The target was the cupin domain-containing sugar 3,4-ketoisomerase QdtA from Lunatimonas.

Target sequence: MEGERKEPLLLKGGIHADERGNLLYNNELPKLGFDIKRYIIIEPRGMRGWHGHRHEAKLFSVVNGLVKILLIKPDNWENPSSDLPVSEYLLSGNGDTLFVPGGYLCGMRSLTEAGSVLVCSNKSLEESLNDSYKFSPDYWREKSIY

Starting minibinder: GLSLAERIRRIIERLKKIIEKLADKLDRMSGDEDEEEREIIRAIKRILEKIIQFLYRVLNKLERQ

Predicted complex (target, then binder):
Amino acid sequence: MEGERKEPLLLKGGIHADERGNLLYNNELPKLGFDIKRYIIIEPRGMRGWHGHRHEAKLFSVVNGLVKILLIKPDNWENPSSDLPVSEYLLSGNGDTLFVPGGYLCGMRSLTEAGSVLVCSNKSLEESLNDSYKFSPDYWREKSIY
Amino acid sequence: GLSLAERIRRIIERLKKIIEKLADKLDRMSGDEDEEEREIIRAIKRILEKIIQFLYRVLNKLERQ
């Protein structure tokens, strides 16, 4: 299922709150058939990126704060154009989950003092390291800051 | 017209954009800018974040009703 999708997809989640606290959830994940093989939690300081994969897909879910996820579809994996369009997703801690297929470079920046992002992957660590492409955070800059 | 839930979703999206603009302003102010002004902006962002979380909880109740 996730191997057939070529474009990002935002899955709407929810939040339930009572005297016991908050419960963040997303009941839409079965639409993807995503096979989670590992996860990390990222707490970005400043602009974190650019990191991407030709084949690995990921789920991004903000646990706390408001975090901007930035996506680039590179035209060349060794020397991508510096003027490519940047897709932006403003994710908050409400259960929303962004699916990103292989073929994208990702960046992120917390817009709040605290920002925590759960990132799930459909590839093992070894597979991921063999499909990893990284570029300076400055390779594509957000124009609203500069 | 728009349902109450959709109106609330639109408000949430506008609040997210305001937080983005404030975050961008803080990043442009790095260095020698007045720290008191920066703390005021940070406080405003925290308030807006709390409002967004409250509105998401309202949406959840509306959609479960």

All structures and outcomes below were predicted by computation, and none was tested experimentally.

The first trial made two replacements in the binder's second helix, p.Arg42Ala and p.Tyr56Ile. Arg42 had rested against the target's Glu113, while Tyr56 had touched its Ile15, Ser92 and Asn94, hydrogen-bonding to the last. Once both were made, the binder was predicted to grip more loosely than the starting design, which remained the running best. No reliable pose emerged, so the loss could not be traced to either replacement.

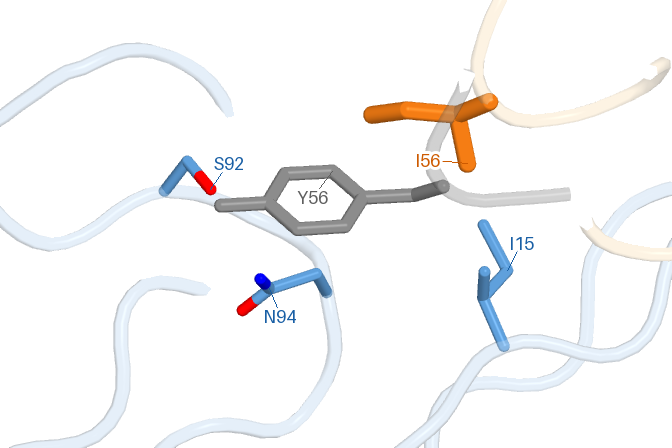
Binder replacement p.Tyr56Ile near target Ile15, Ser92 and Asn94, with the old side chain gray, the new one orange and target residues blue. These views use one predicted model apiece and draw its polar contacts as dashes; only those that persist from model to model count as bonds in the text.

Trial 2 made p.Lys45Ile in the second helix, where lysine had hydrogen-bonded to the backbone of target Leu111. Here the replacement raised predicted binding greatly, and the design became the running best. Ile45 lay against target Thr112, and binder Asp27 gained contact with target Ile145, although binder Lys16 lost a hydrogen bond. A compact, nonpolar side chain probably suited this spot better than a flexible, charged one.

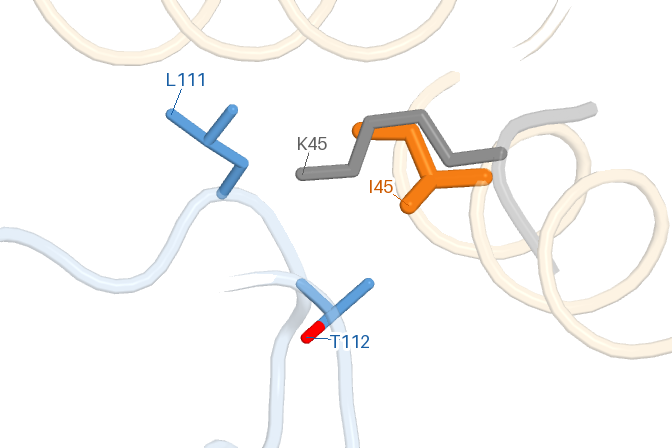
Replacement p.Lys45Ile beside target Leu111 and Thr112.

Trial 3 added p.Tyr56Glu to that design, removing the ring that had met target Ile15, Ser92 and Asn94. With glutamate installed, the binder was expected to be inferior to the running best. Glu56 still touched and hydrogen-bonded to Asn94 but left the other two, suggesting that the ring's packing mattered beyond its hydrogen bond.

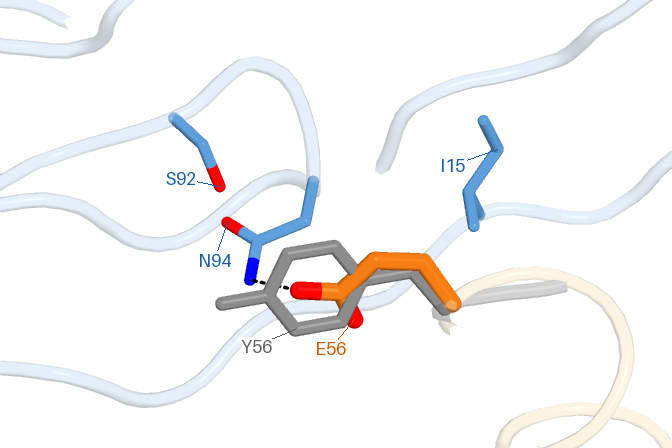
Replacement p.Tyr56Glu with target Ile15, Ser92 and Asn94.

Trial 4 combined p.Asp24Asn with p.Tyr56Thr, again removing that ring. In the first helix, Asp24 had formed a salt bridge with target Arg109, hydrogen-bonded to Ser144 and touched Ile145. When the pair went in, predicted affinity fell sharply. The complex could not be modelled with confidence; the lost charge, the lost ring or both may have been responsible.

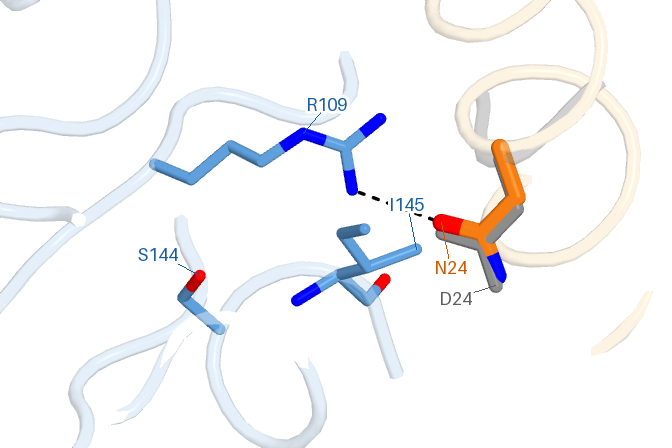
Replacement p.Asp24Asn near target Arg109, Ser144 and Ile145.

Trial 5 paired p.Glu20Leu with p.Arg64Tyr. Glu20, in the first helix, had touched target Lys68 and Leu111, forming a salt bridge with Lys68 despite the like charge of nearby Glu88. Arg64, in the binder's tail, had no lasting contact. Once these were made, the modelled grip was far looser than that of the running best. Leu20 kept only Leu111, Tyr64 found no steady partner, and the binder's hydrogen bonds to target Ser144 disappeared. The broken salt bridge was the likelier cause.

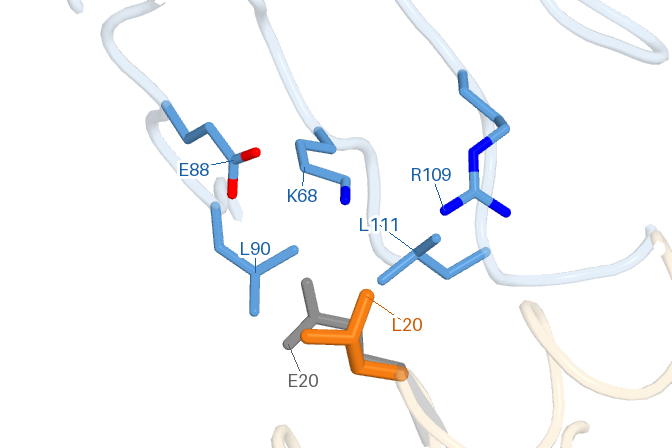
Replacement p.Glu20Leu among target Lys68, Glu88, Leu90, Arg109 and Leu111.

Trial 6 made p.Lys16Val and p.Asn60Thr. Lys16, in the first helix, had lain across target Leu66 and Leu90; Asn60, in the second, had touched target Ile15 and hydrogen-bonded to Tyr25. Here the pair lowered predicted binding greatly. Val16 reached only Leu90, and Thr60 merely grazed target Gly14 and Ile15. Both new side chains were probably too short, though their shares of the loss were unclear.

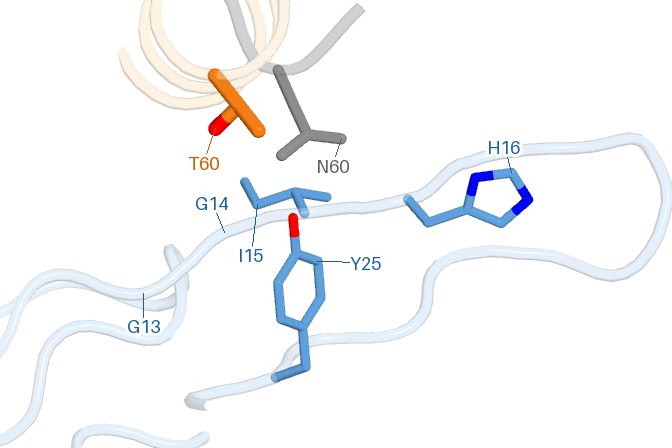
Replacement p.Asn60Thr near target Ile15 and Tyr25.

Trial 7 introduced p.Gln53Arg and p.Tyr56Trp in the second helix. Gln53 had hydrogen-bonded to the backbone of target Gly93, beside the tyrosine's partners Ser92 and Asn94. With both installed, the binder was computed to be far inferior. Arg53 only brushed target Asn22, while Trp56 kept Ile15 and Asn94 but lost Ser92 and the hydrogen bond. The larger side chains may have fitted this surface poorly.

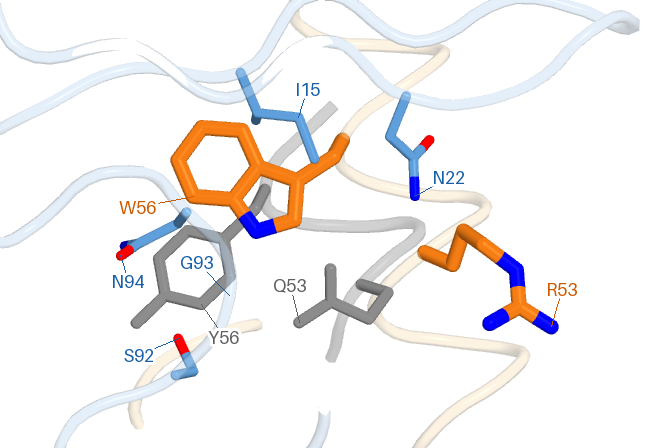
Replacements p.Gln53Arg and p.Tyr56Trp with target Ile15, Asn22, Ser92, Gly93 and Asn94.

Trial 8 made p.Glu20Leu alone, removing the carboxylate paired with target Lys68. When leucine went in, predicted affinity fell steeply. It again touched only target Leu111, and the binder's Ile19, Asp24 and Asp27 each lost a contact. This replacement was thus sufficient for a large loss, probably because leucine could offer Lys68 no polar partner.

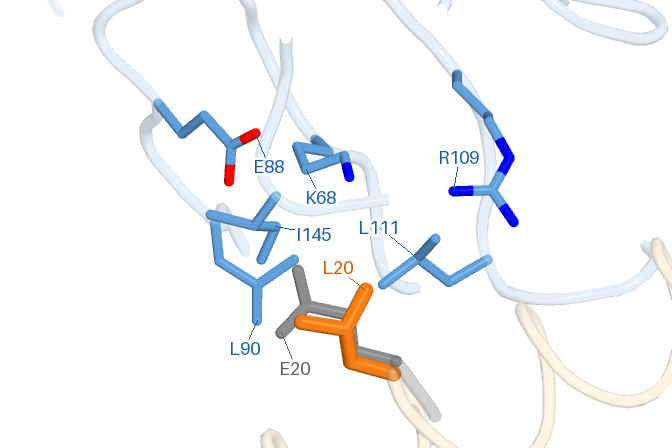
Replacement p.Glu20Leu with target Lys68, Leu111 and their neighbours.

Trial 9 made p.Glu49Pro, where glutamate had rested on target Gly65 and Thr112. Once it was made, the binder was predicted to hold far more loosely than the running best. Pro49 scarcely reached Thr112, and distant hydrogen bonds to target Ser144 vanished. Proline lacks the backbone amide hydrogen that a helix uses, so it may have distorted the second helix as well as giving up contact.

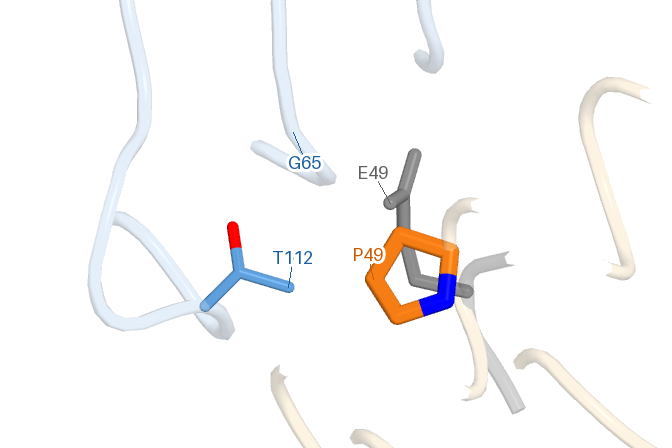
Replacement p.Glu49Pro beside target Gly65 and Thr112.

Trial 10 joined p.Ala23Phe to p.Arg57Lys. Ala23, in the first helix, had sat against target Leu111, and Arg57, in the second, against target Ile15 and Ala17. Here the replacements lowered predicted binding. Both kept those partners, with Phe23 adding target Arg109 and Lys57 a hydrogen bond to target Asn22. However, binder Asp24 lost its salt bridge to Arg109, so the bulky phenylalanine may have crowded its neighbours.

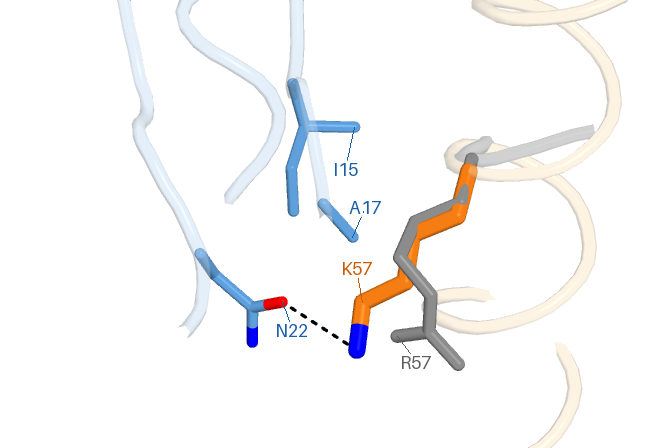
Replacement p.Arg57Lys with target Ile15, Ala17 and Asn22.

Trial 11 combined p.Glu20Leu and p.Gln53Ala, removing the side chains that had bonded to target Lys68 and Gly93. With these installed, the binder was expected to be far inferior. Its placement was too uncertain to read contacts from. Since leucine alone had already cost heavily, little could be inferred about alanine.

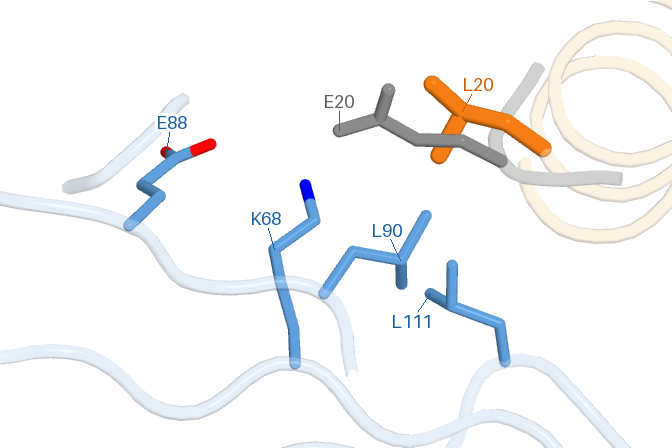
Replacement p.Glu20Leu near target Lys68, Glu88, Leu90 and Leu111.

Trial 12 made p.Lys16Leu and p.Gln53Glu, at positions that had met target Leu66 and Leu90 and the Gly93 backbone, respectively. When both went in, computed affinity fell. Leu16 kept Leu66 but traded Leu90 for target Ser92, and Glu53 had no stable contact. A charged glutamate cannot donate a hydrogen bond as glutamine can, which may have contributed.

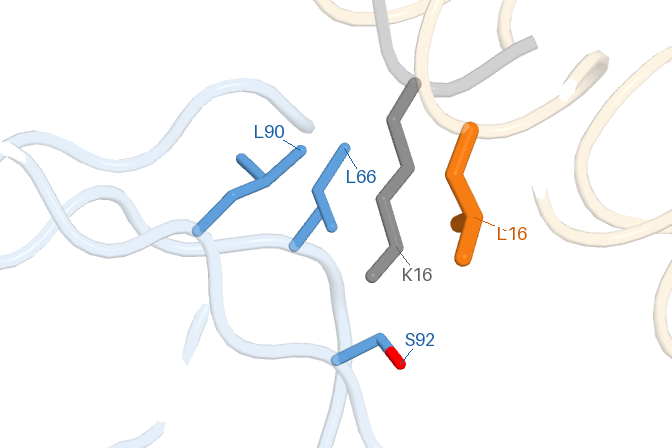
Replacement p.Lys16Leu with target Leu66, Leu90 and Ser92.

Trial 13 paired p.Asp27Thr with p.Tyr56Trp. Asp27 had formed a salt bridge with target Arg109 and touched Ile145, while Tyr56 had covered target Ile15, Ser92 and Asn94. Once both were made, the predicted grip was far looser. Thr27 shifted to target Tyr146, hydrogen-bonding to its backbone, and Trp56 again missed Ser92 and the Asn94 hydrogen bond. Binder Asp24 and Arg28 also let go of target Ser144, so both ends of the interface seemed disturbed.

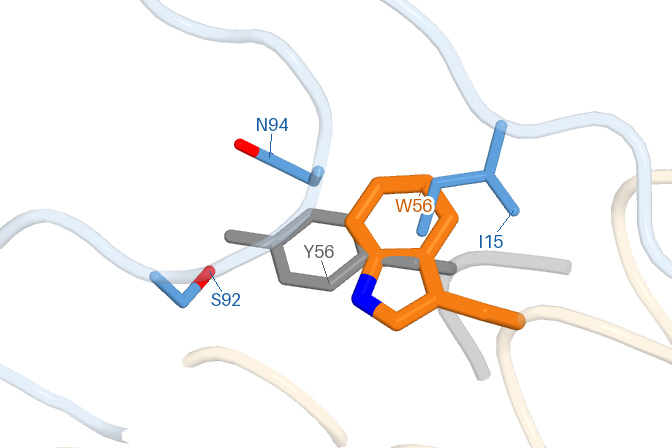
Replacement p.Tyr56Trp with target Ile15, Ser92 and Asn94.

Trial 14 made p.Ala23Leu and p.Glu49Leu, where alanine had touched target Leu111 and glutamate target Gly65 and Thr112. Here the pair cut predicted binding severely. The binder adopted a different pose, with Leu23 skimming target Ser144 and Leu49 against target Leu111 and Tyr146. As with phenylalanine, extra bulk at position 23 may have been hard to accommodate, though it was never tried alone.

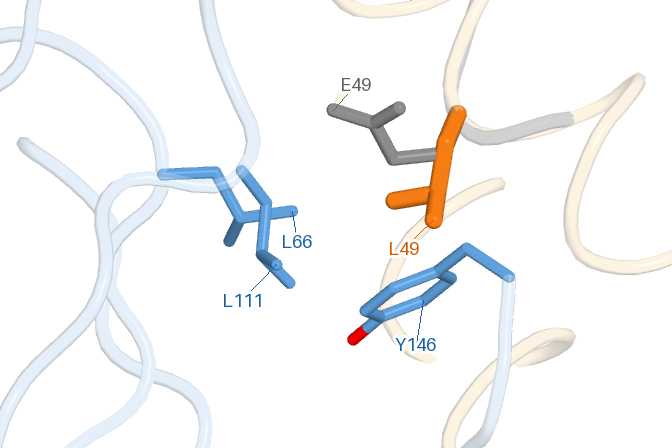
Replacement p.Glu49Leu near target Leu66, Leu111 and Tyr146, with the old binder laid onto the new pose.

Trial 15 made p.Lys16Thr, shortening the side chain that had spanned target Leu66 and Leu90. With threonine installed, the binder was predicted to be inferior. Thr16 still touched both leucines, so its own contacts did not explain the result. Binder Ile19, Ile45 and Tyr56 each lost a contact, hinting that lysine's length helped seat the helices.

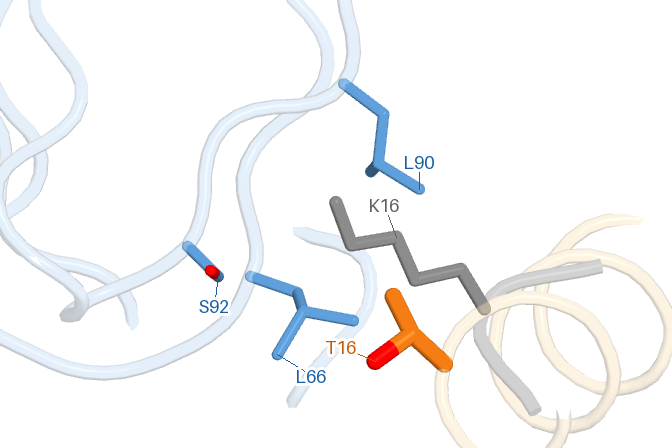
Replacement p.Lys16Thr with target Leu66, Leu90 and Ser92.

Trial 16 made p.Glu20Gln, keeping the shape of the residue paired with target Lys68 but removing its charge. When glutamine went in, predicted affinity fell. Gln20 hydrogen-bonded to Lys68 and touched target Leu90 and Leu111. The loss was milder than with leucine, suggesting that a polar partner for Lys68 helped and a charged one helped more, even near target Glu88.

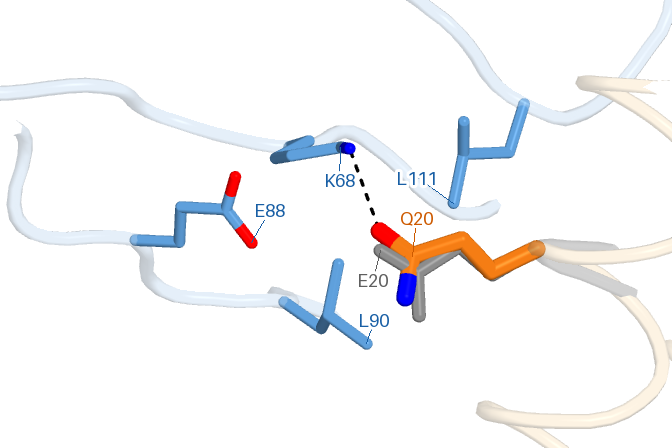
Replacement p.Glu20Gln among target Lys68, Glu88, Leu90 and Leu111.

Trial 17 combined p.Glu13Met and p.Asp27Glu in the first helix. Glu13 had made no lasting contact, while Asp27 had engaged target Arg109 and Ile145. Once both were made, the binder was predicted to grip more tightly, and it became the running best. Met13 had no steady partner, Glu27 kept Ile145 without the salt bridge, and binder Lys16 regained its hydrogen bond to the target's Leu90 backbone. These contacts did not clearly explain the gain, and neither replacement could be credited alone, although glutamate generally favors helices more than aspartate does.

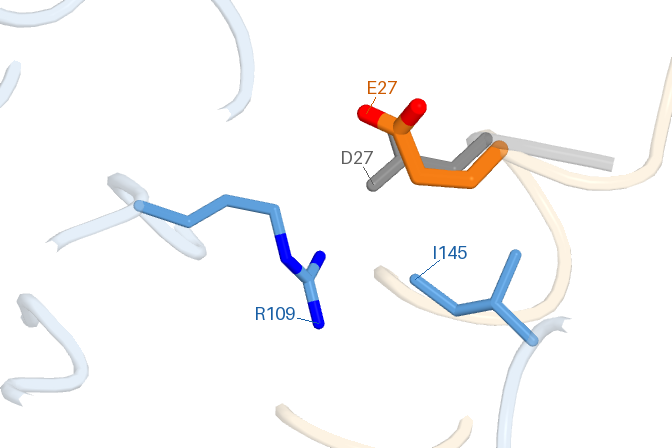
Replacement p.Asp27Glu beside target Arg109 and Ile145.

That design was the best overall, carrying p.Glu13Met, p.Asp27Glu and p.Lys45Ile. It was predicted to bind far better than the starting design, through a confidently modelled interface.

Final minibinder: GLSLAERIRRIIMRLKKIIEKLADKLERMSGDEDEEEREIIRAIIRILEKIIQFLYRVLNKLERQ

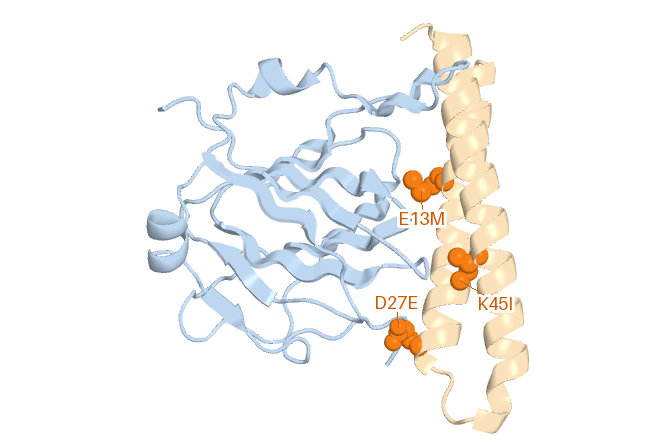
The final complex, with the target pale blue, the binder pale orange and side chains that differ from the start as orange spheres.

Against this target, the predictions favored nonpolar packing bordered by specific polar partners. The clearest preferences, each from single replacements, were binder isoleucine at 45 against target Thr112, glutamate at 20 against Lys68, long lysine at 16 across Leu66 and Leu90, and tyrosine at 56 beside Ser92 and Asn94.

Paired replacements gave weaker support for small alanine at binder position 23 against target Leu111, aspartate at 24 by Arg109 and Ser144, glutamate at 27 by Ile145, and amides at 53 and 60 bonding to Gly93 and Tyr25. The predictions argued against neutralizing position 20, shortening 16, replacing the tyrosine at 56, putting proline at 49 and, more tentatively, adding bulk at 23.